# Side Chains at a Designed Interface with an RPAP2 Homolog

A lysine stands just after a proline near the start of one of the target's helices, offering a binder both a positive charge and a hydrocarbon stem. The target is the RNA polymerase II subunit B1 CTD phosphatase RPAP2 homolog from Pichia kudriavzevii, and its partner is a helical minibinder of 87 residues.

Target sequence: MTTVTVDDFKRLIHPLETHPLLTPKEANNLTYQIIELLMDKPCTSQLLQLLARYLTPQAYDALVEERIINHHCGYPLCPYSSSSIHDGEVNTVAKRLNMRAYYKTRYCSKRHYQCSEVFKRQLNSDALFMRVDLDREWFTEGSIENGIVLLEEEEGVVKSLNGLTID

Starting binder: RRFLRRFRSFAEHSDLFERLREILERDLGDRGEDLAENVMIYFMEMEEITPESVRSWLERLARREGVELSDEAKEEVVRELLEERRR

This is the structural model for those sequences.
């Protein structure tokens, strides 16, 4: 299992790093490249946080769908794959009500469905080609990437603090 | 695959694409089709547009692509996008 890292992504977008703004065609191509990179592989948490700079909610949905088509858990951090995860009819009522019928064939667990939804809610809806300063450094002070909260990281910190006797 | 759904949307606006291509090829020759494709993606992705927002964005696109659009071509593109949004 090969986990995709920030360095892998850096090599992918290197030609674009000198441009603070993408054309619509460049934005579409980058979105396609992100999906192709992650449709059948997990990524590191740091890479997922970075991707918030480059993803809209719609592009993220497309990534999740392609992962499901390839029999992978929809959540990009997850390495789980099984024929039980598969493309099928979307039950819009079950989706709206967060029912098991919606997520059981799309994610390995309810938890990864929740993690995926928490990440998606933090995404900017602005079209990628309208985003500026895309050539700025990653993970710098005050950057968007630093502020992206991943549910499993937040819960892990809380659990660690609850288990500690030292303050 | 589902991530290609926006390419299928071009078919729903094929008349718009042809009009944009004609306008932009008149101004830019061979470079016009590429810009028309960019304008189509912009139109399909942006929920709300105004004459000012489209004009401003066209100027940024032209600068990024290293081309010069005449004022006439810009205003024709603005008109086409706004008319299509009303259809």
């Amino acid at each position: 299992m090969t986990t995709v890292t920030v360095d892998d992504f850096k090599r992918l977008i290197h030609p674009l790093e000198t441009h603070p703004l993408l054309t619509p065609k460049e934005a579409n191509n980058l979105t396609y490249q992100i999906i192709e990179l992650l449709m059948d592989k997990p990524c590191t948490s740091q890479l997922l946080q970075l991707l918030a700079r480059y993803l809209t909610p719609q592009a993220y949905d497309a990534l999740v769908e392609e992962r499901i088509i390839n029999h992978h858990c929809g959540y990009p951090l997850c390495p789980y794959s099984s024929s039980s995860i598969h493309d099928g009819e979307v039950n819009t009522v079950a989706k709206r009500l967060n029912m098991r019928a919606y997520y059981k064939t799309r994610y390995c667990s309810k938890r990864h469905y929740q993690c995926s939804e928490v990440f998606k809610r933090q995404l900017n809806s602005d079209a990628l080609f309208m985003r500026v300063d895309l050539d700025r450094e990653w993970f710098t002070e005050g950057s968007i990437e630093n502020g992206i909260v991943l549910l499993e990281e937040e819960e892990g910190v809380v659990k660690s603090l609850n288990g500690l006797t030292i303050d | 695959r589902r991530f290609l759904r926006r390419f299928r949307s071009f078919a729903e606006h094929s008349d718009l694409f042809e009009r944009l291509r004609e306008i932009l090829e008149r101004d830019l020759g061979d470079r016009g089709e590429d810009l028309a494709e960019n304008v189509m993606i912009y139109f399909m992705e942006m929920e709300e547009i105004t004459p000012e927002s489209v004009r401003s964005w066209l100027e940024r696109l032209a600068r990024r692509e290293g081309v010069e659009l005449s004022d006439e071509a810009k205003e024709e593109v603005v008109r086409e996008l706004l008319e299509e949004r009303r259809r």

Every structure here, like every gain or loss of affinity, comes from computation rather than measurement. Each mutant is made from the incumbent, the best binder so far, and compared with it.

## The first helix

The first mutant is R5->D + R8->F, replacing two binder arginines that have no stable hold on the target. With the starting design as the baseline, the pair raises predicted affinity, and both mutations are kept. D5 makes no lasting contact, while F8 grazes target N29. Binder R64 gains target T23, but R1, R2 and R60 lose contacts. These shifts do not clearly explain the gain, and neither mutation can claim it alone.

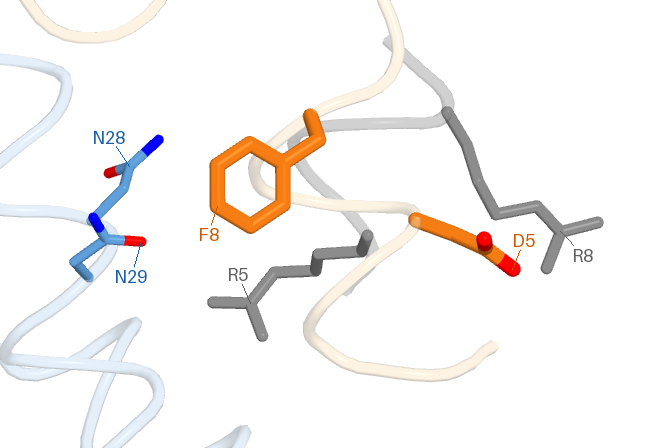
R5->D + R8->F near target N28 and N29, with the old binder laid onto the new pose, old side chains in gray, new ones in orange and target residues in blue. In every panel, a dashed line is a polar contact in that particular model; only those that persist from model to model count as bonds in the text.

F8->L exchanges the ring that grazes target N29 for a branched aliphatic group. If we introduce it, the model shows looser binding, so F8 stays. Leucine finds no steady contact, which suggests that the ring's longer reach is useful.

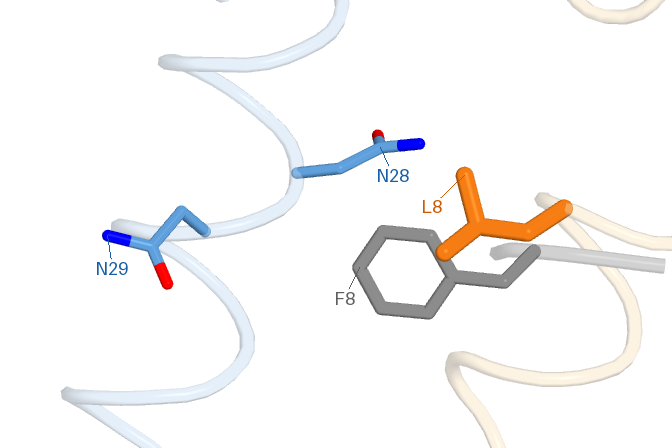
F8->L near target N28 and N29.

F3->L alters a residue that rests against target Y32, I35 and E66 and has a backbone hydrogen bond to E66. This binder is predicted to outbind the incumbent and takes its place. L3 keeps the same neighbors without the hydrogen bond. Meanwhile binder R2 forms a salt bridge with target E66, R6 meets target A62, and F7 meets target Y32. The smaller side chain probably lets the whole helix settle more closely.

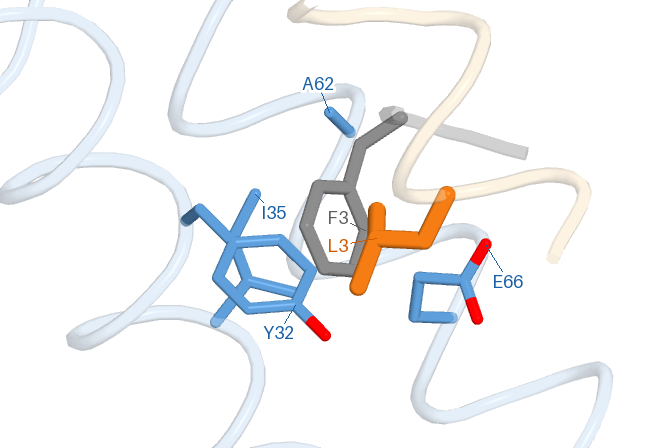
F3->L among target Y32, I35, A62 and E66.

Next comes R6->Y + F7->H. Binder R6 leans on target A62, while F7 lies across target N28, T31, Y32 and I35, with a backbone hydrogen bond to N28. The pair lowers computed affinity and is discarded. Y6 shifts to target Q58, H7 has no persistent contact, and the R2 salt bridge disappears. A smaller, more polar ring may suit this partly hydrophobic patch poorly, though either mutation could be responsible.

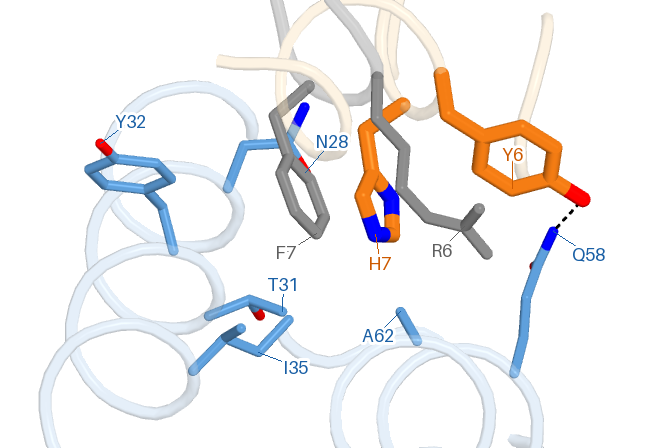
R6->Y + F7->H with target N28, T31, Y32, I35, Q58 and A62.

## The lysine and the flanking helix

E37->G removes a third-helix side chain that lies along target K25 and pairs with its charge. The modelled result is much looser binding, and E37 is retained. Glycine only brushes the lysine, and binder R2 also loses target E66. The likely cost is the missing salt bridge and packing, compounded by glycine's tendency to destabilize helices.

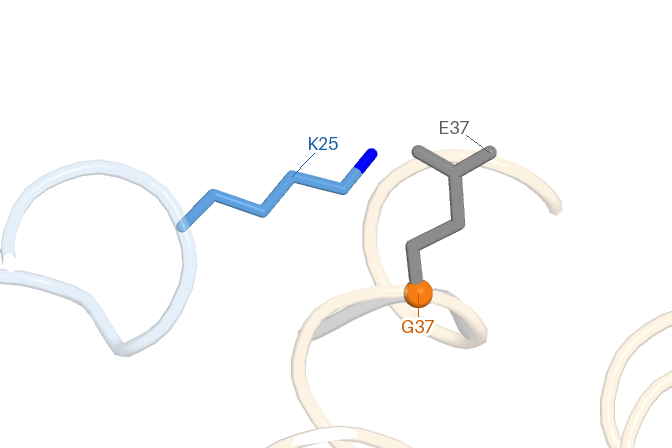
E37->G beside target K25.

Back on the first helix, R6->Q shortens and neutralizes the residue touching target A62. The mutant is expected to underperform the incumbent and is set aside. Q6 holds nothing steadily, binder F7 slips off target Y32 and I35, and the R2 salt bridge breaks. Tyrosine also failed to keep A62, so arginine's long, flexible chain may help seat this helix.

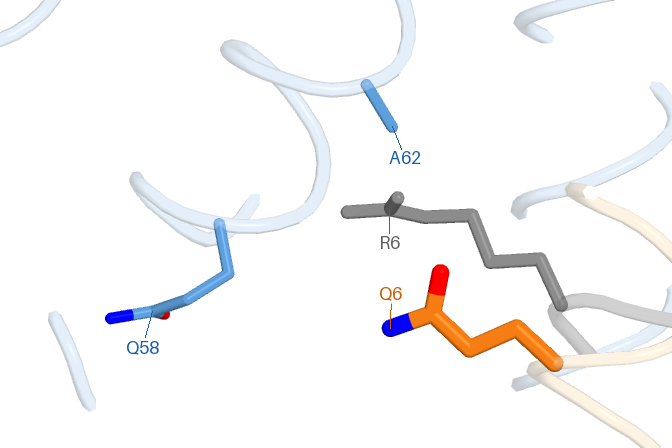
R6->Q near target Q58 and A62.

N38->L replaces an asparagine that nestles against target P24 and K25 and hydrogen bonds to the K25 backbone. Predicted affinity falls sharply, so N38 remains. The mutant cannot be placed on the target with confidence, leaving no new contacts to read. Leucine is similar in size but lacks the amide, and it plausibly leaves a target backbone group without a partner.

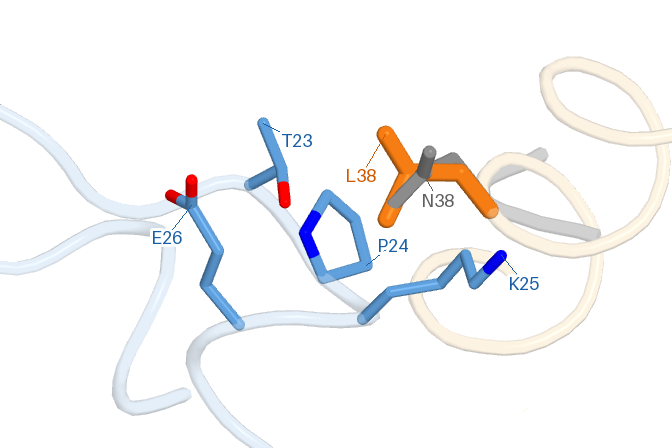
N38->L laid onto the earlier design's pose, beside target T23, P24, K25 and E26.

## Around the target's tyrosine

In L4->Y + E48->V, the binder's leucine touches target Y32, while its loop glutamate has no regular partner on the target. With these mutations we see tighter binding in the model, and both enter the incumbent. Y4 still meets Y32, and V48 stays clear of the interface. Pairing two aromatic rings may improve packing, but the contacts are otherwise unchanged and a contribution from V48 cannot be excluded.

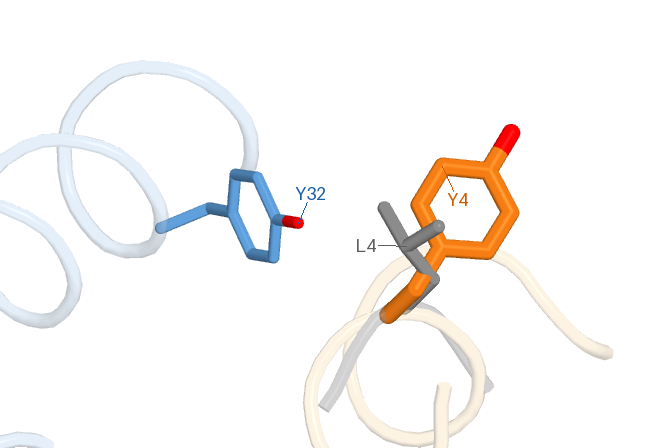
L4->Y, from the mutant L4->Y + E48->V, against target Y32.

L3->I + F7->M changes two residues that share target Y32 and I35, with L3 also reaching target E66 and F7 covering target N28 and T31. This binder is computed to fall short of the incumbent and is dropped. I3 loses Y32, M7 loses both Y32 and I35, and neighboring R2, R6 and F8 shed contacts too. Shape seems to matter beyond hydrophobicity, although the two effects cannot be separated.

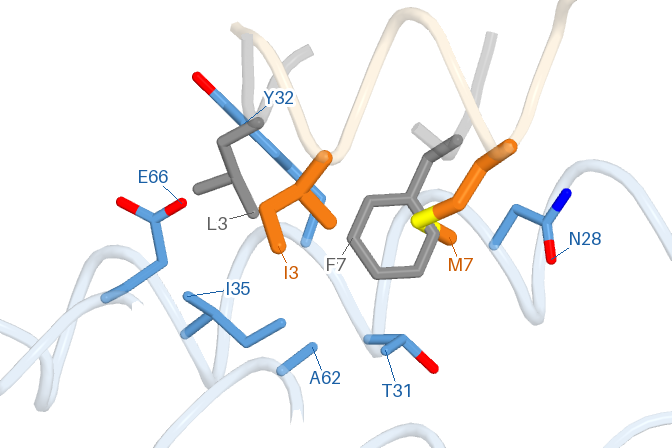
L3->I + F7->M with target N28, T31, Y32, I35, A62 and E66.

F8->P + D34->Y spans two binder helices. By now F8 rests on target N28, N29 and Y32, and D34 forms a salt bridge with target K25. The pair greatly lowers predicted affinity and is rejected. P8 loses its contacts, Y34 touches K25 without complementing its charge, and binder F7 loses its backbone hydrogen bond. Proline probably distorts the first helix, and the lost ion pair may add to the damage.

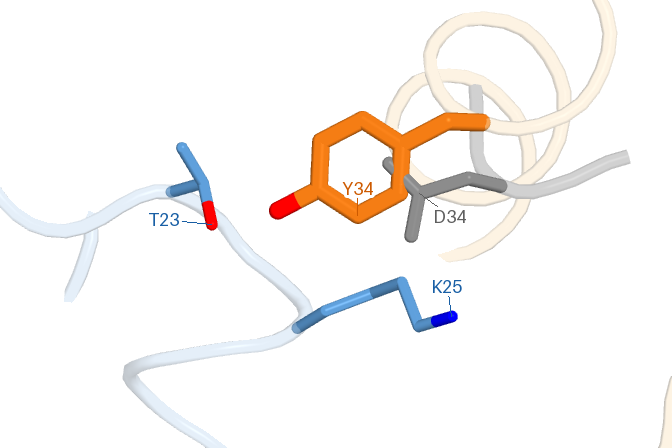
D34->Y, from the mutant F8->P + D34->Y, near target T23 and K25.

## The target's loops and the adjoining helix

E45->Q + R64->Q turns two charged residues into neutral amides. Binder E45 touches target F129. Binder R64 touches target H19 and T23, hydrogen bonds to H19 and pairs with target E26. The prediction is tighter binding, and both glutamines are carried forward. Q45 keeps F129 and adds a hydrogen bond to target N28. Q64 gives up H19 and E26, keeps T23 and bonds to the backbone of target L21, while binder R60 engages target L21 and the L22 backbone. Together the new hydrogen bonds appear to outweigh the lost salt bridge.

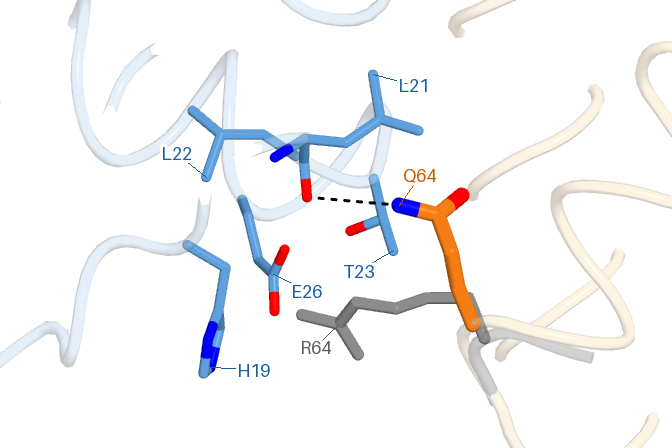
R64->Q, from the mutant E45->Q + R64->Q, with target H19, L21, L22, T23 and E26.

Y4->Q + I41->L replaces the ring against target Y32 and an isoleucine spanning target P24, K25 and N28. The mutant is predicted to bind less well than the incumbent and is not kept. L41 preserves the isoleucine's partners, but Q4 only skims Y32, and binder R6 and F8 lose packing. This points toward the missing ring, without clearing L41.

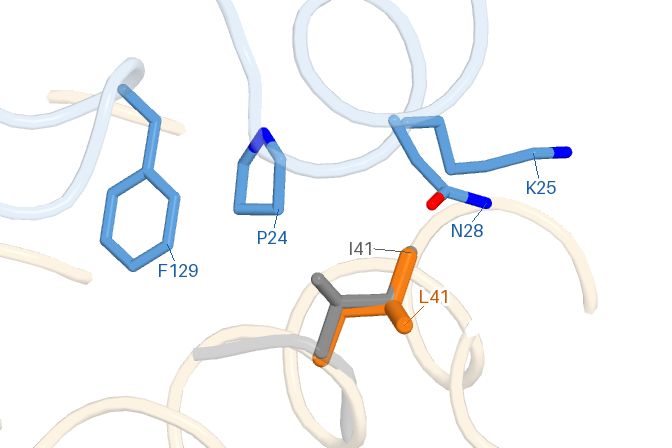
I41->L, from the mutant Y4->Q + I41->L, with target P24, K25, N28 and F129.

Y4->M + M46->Q changes the same partner of target Y32, along with a loop methionine lying on target F129 and M130. Against the incumbent, the pair lowers expected affinity and is discarded. M4 still touches Y32, whereas Q46 keeps F129 but loses M130. A polar amide is likely a poor match for these hydrophobic residues, and methionine may not fully replace the ring.

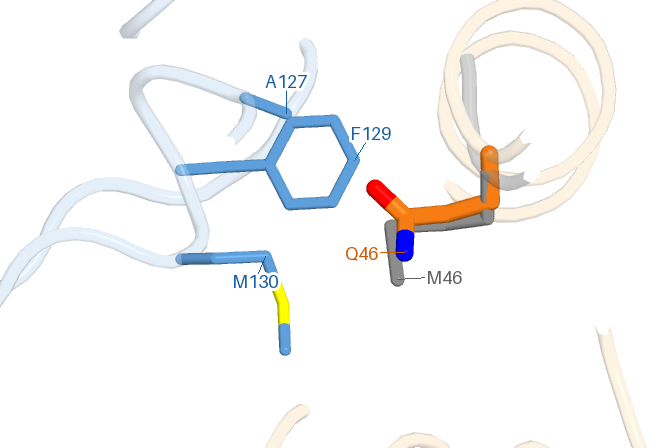
M46->Q, from the mutant Y4->M + M46->Q, near target A127, F129 and M130.

## The turn around the target's proline

D34->A + N38->M alters both a salt bridge to target K25 and the residue that touches target P24 and bonds to the K25 backbone. If we introduce it, modelled binding becomes far looser, and the incumbent stands. A34 loses contact, and M38 fits against P24 and K25 without a hydrogen bond. Binder R60 and L61 also lose interactions with the preceding target loop. Packing alone apparently cannot replace these polar links.

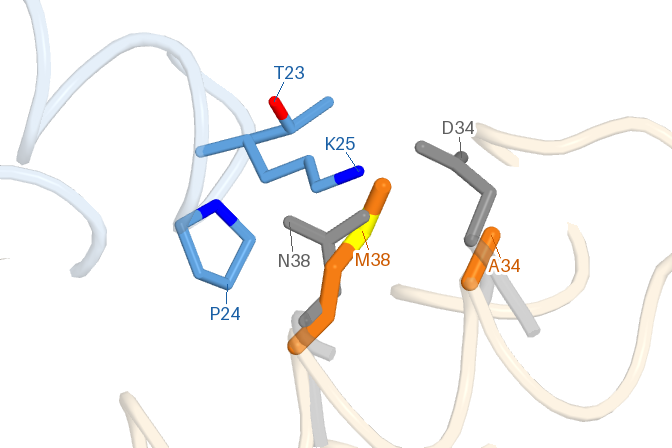
D34->A + N38->M beside target T23, P24 and K25.

F8->L + N38->M replaces the ring on target N28, N29 and Y32 and the amide bonded to target K25, leaving D34 intact. The binder is predicted to fall far behind the incumbent and is rejected. No reliable arrangement of the complex emerges. F8->L was already unfavorable alone, but every mutant lacking N38 fares very poorly, consistent with a need for its hydrogen bond.

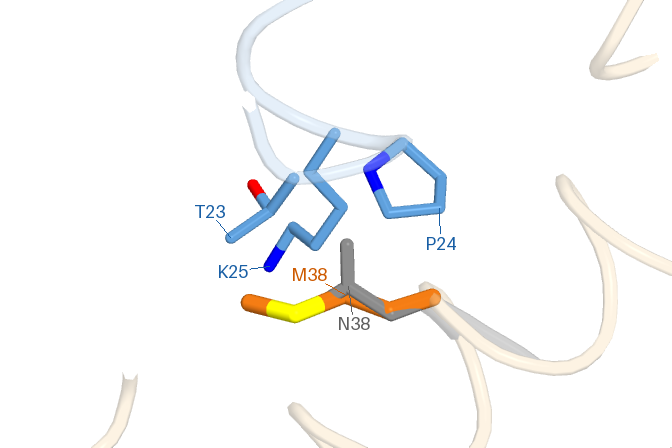
N38->M, from the mutant F8->L + N38->M, laid onto the earlier design's pose near target T23, P24 and K25.

L61->D puts a charge in place of a fourth-helix leucine resting on target T23. It greatly lowers computed affinity, and L61 stays. The model finds no convincing placement for this mutant. Burying a carboxylate is probably costly here, and aspartate may also weaken the binder's own fold.

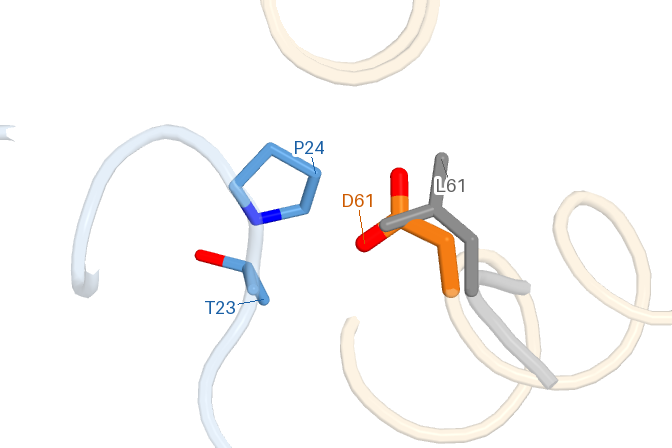
L61->D laid onto the earlier design's pose, near target T23 and P24.

## What the target wants from a binder

The best design is the incumbent established by E45->Q + R64->Q, which also carries F3->L, L4->Y, R5->D, R8->F and E48->V. Its interface is modelled with confidence, and it is predicted to bind far better than the starting design.

Final binder: RRLYDRFFSFAEHSDLFERLREILERDLGDRGEDLAENVMIYFMQMEVITPESVRSWLERLARQEGVELSDEAKEEVVRELLEERRR

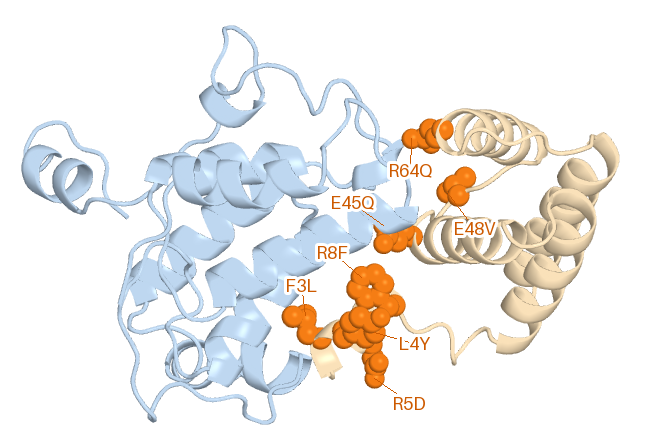
The final complex, with the target in pale blue, the binder in pale orange and side chains that differ from the start as orange spheres.

Around target K25, the predictions favor acidic side chains at binder positions 34 and 37 and an asparagine at 38 to bond with the backbone. The evidence is most direct for E37 and N38, since D34 changes only alongside other residues.

Along the target helix bearing N28, Y32 and I35, they favor leucine at binder position 3 and aromatic rings at 4, 7 and 8, with R6 reaching target A62. On the loops, they favor hydrophobic cover, with binder M46 on target F129 and M130 and binder L61 on target T23. Glutamines at binder positions 45 and 64, judged as a pair, supply hydrogen bonds to target N28 and the L21 backbone.

The predictions argue against glycine or proline at helical contacts, a charge at binder position 61, the loss of rings from the first helix, and hydrophobic replacements for the binder's polar partners of target K25.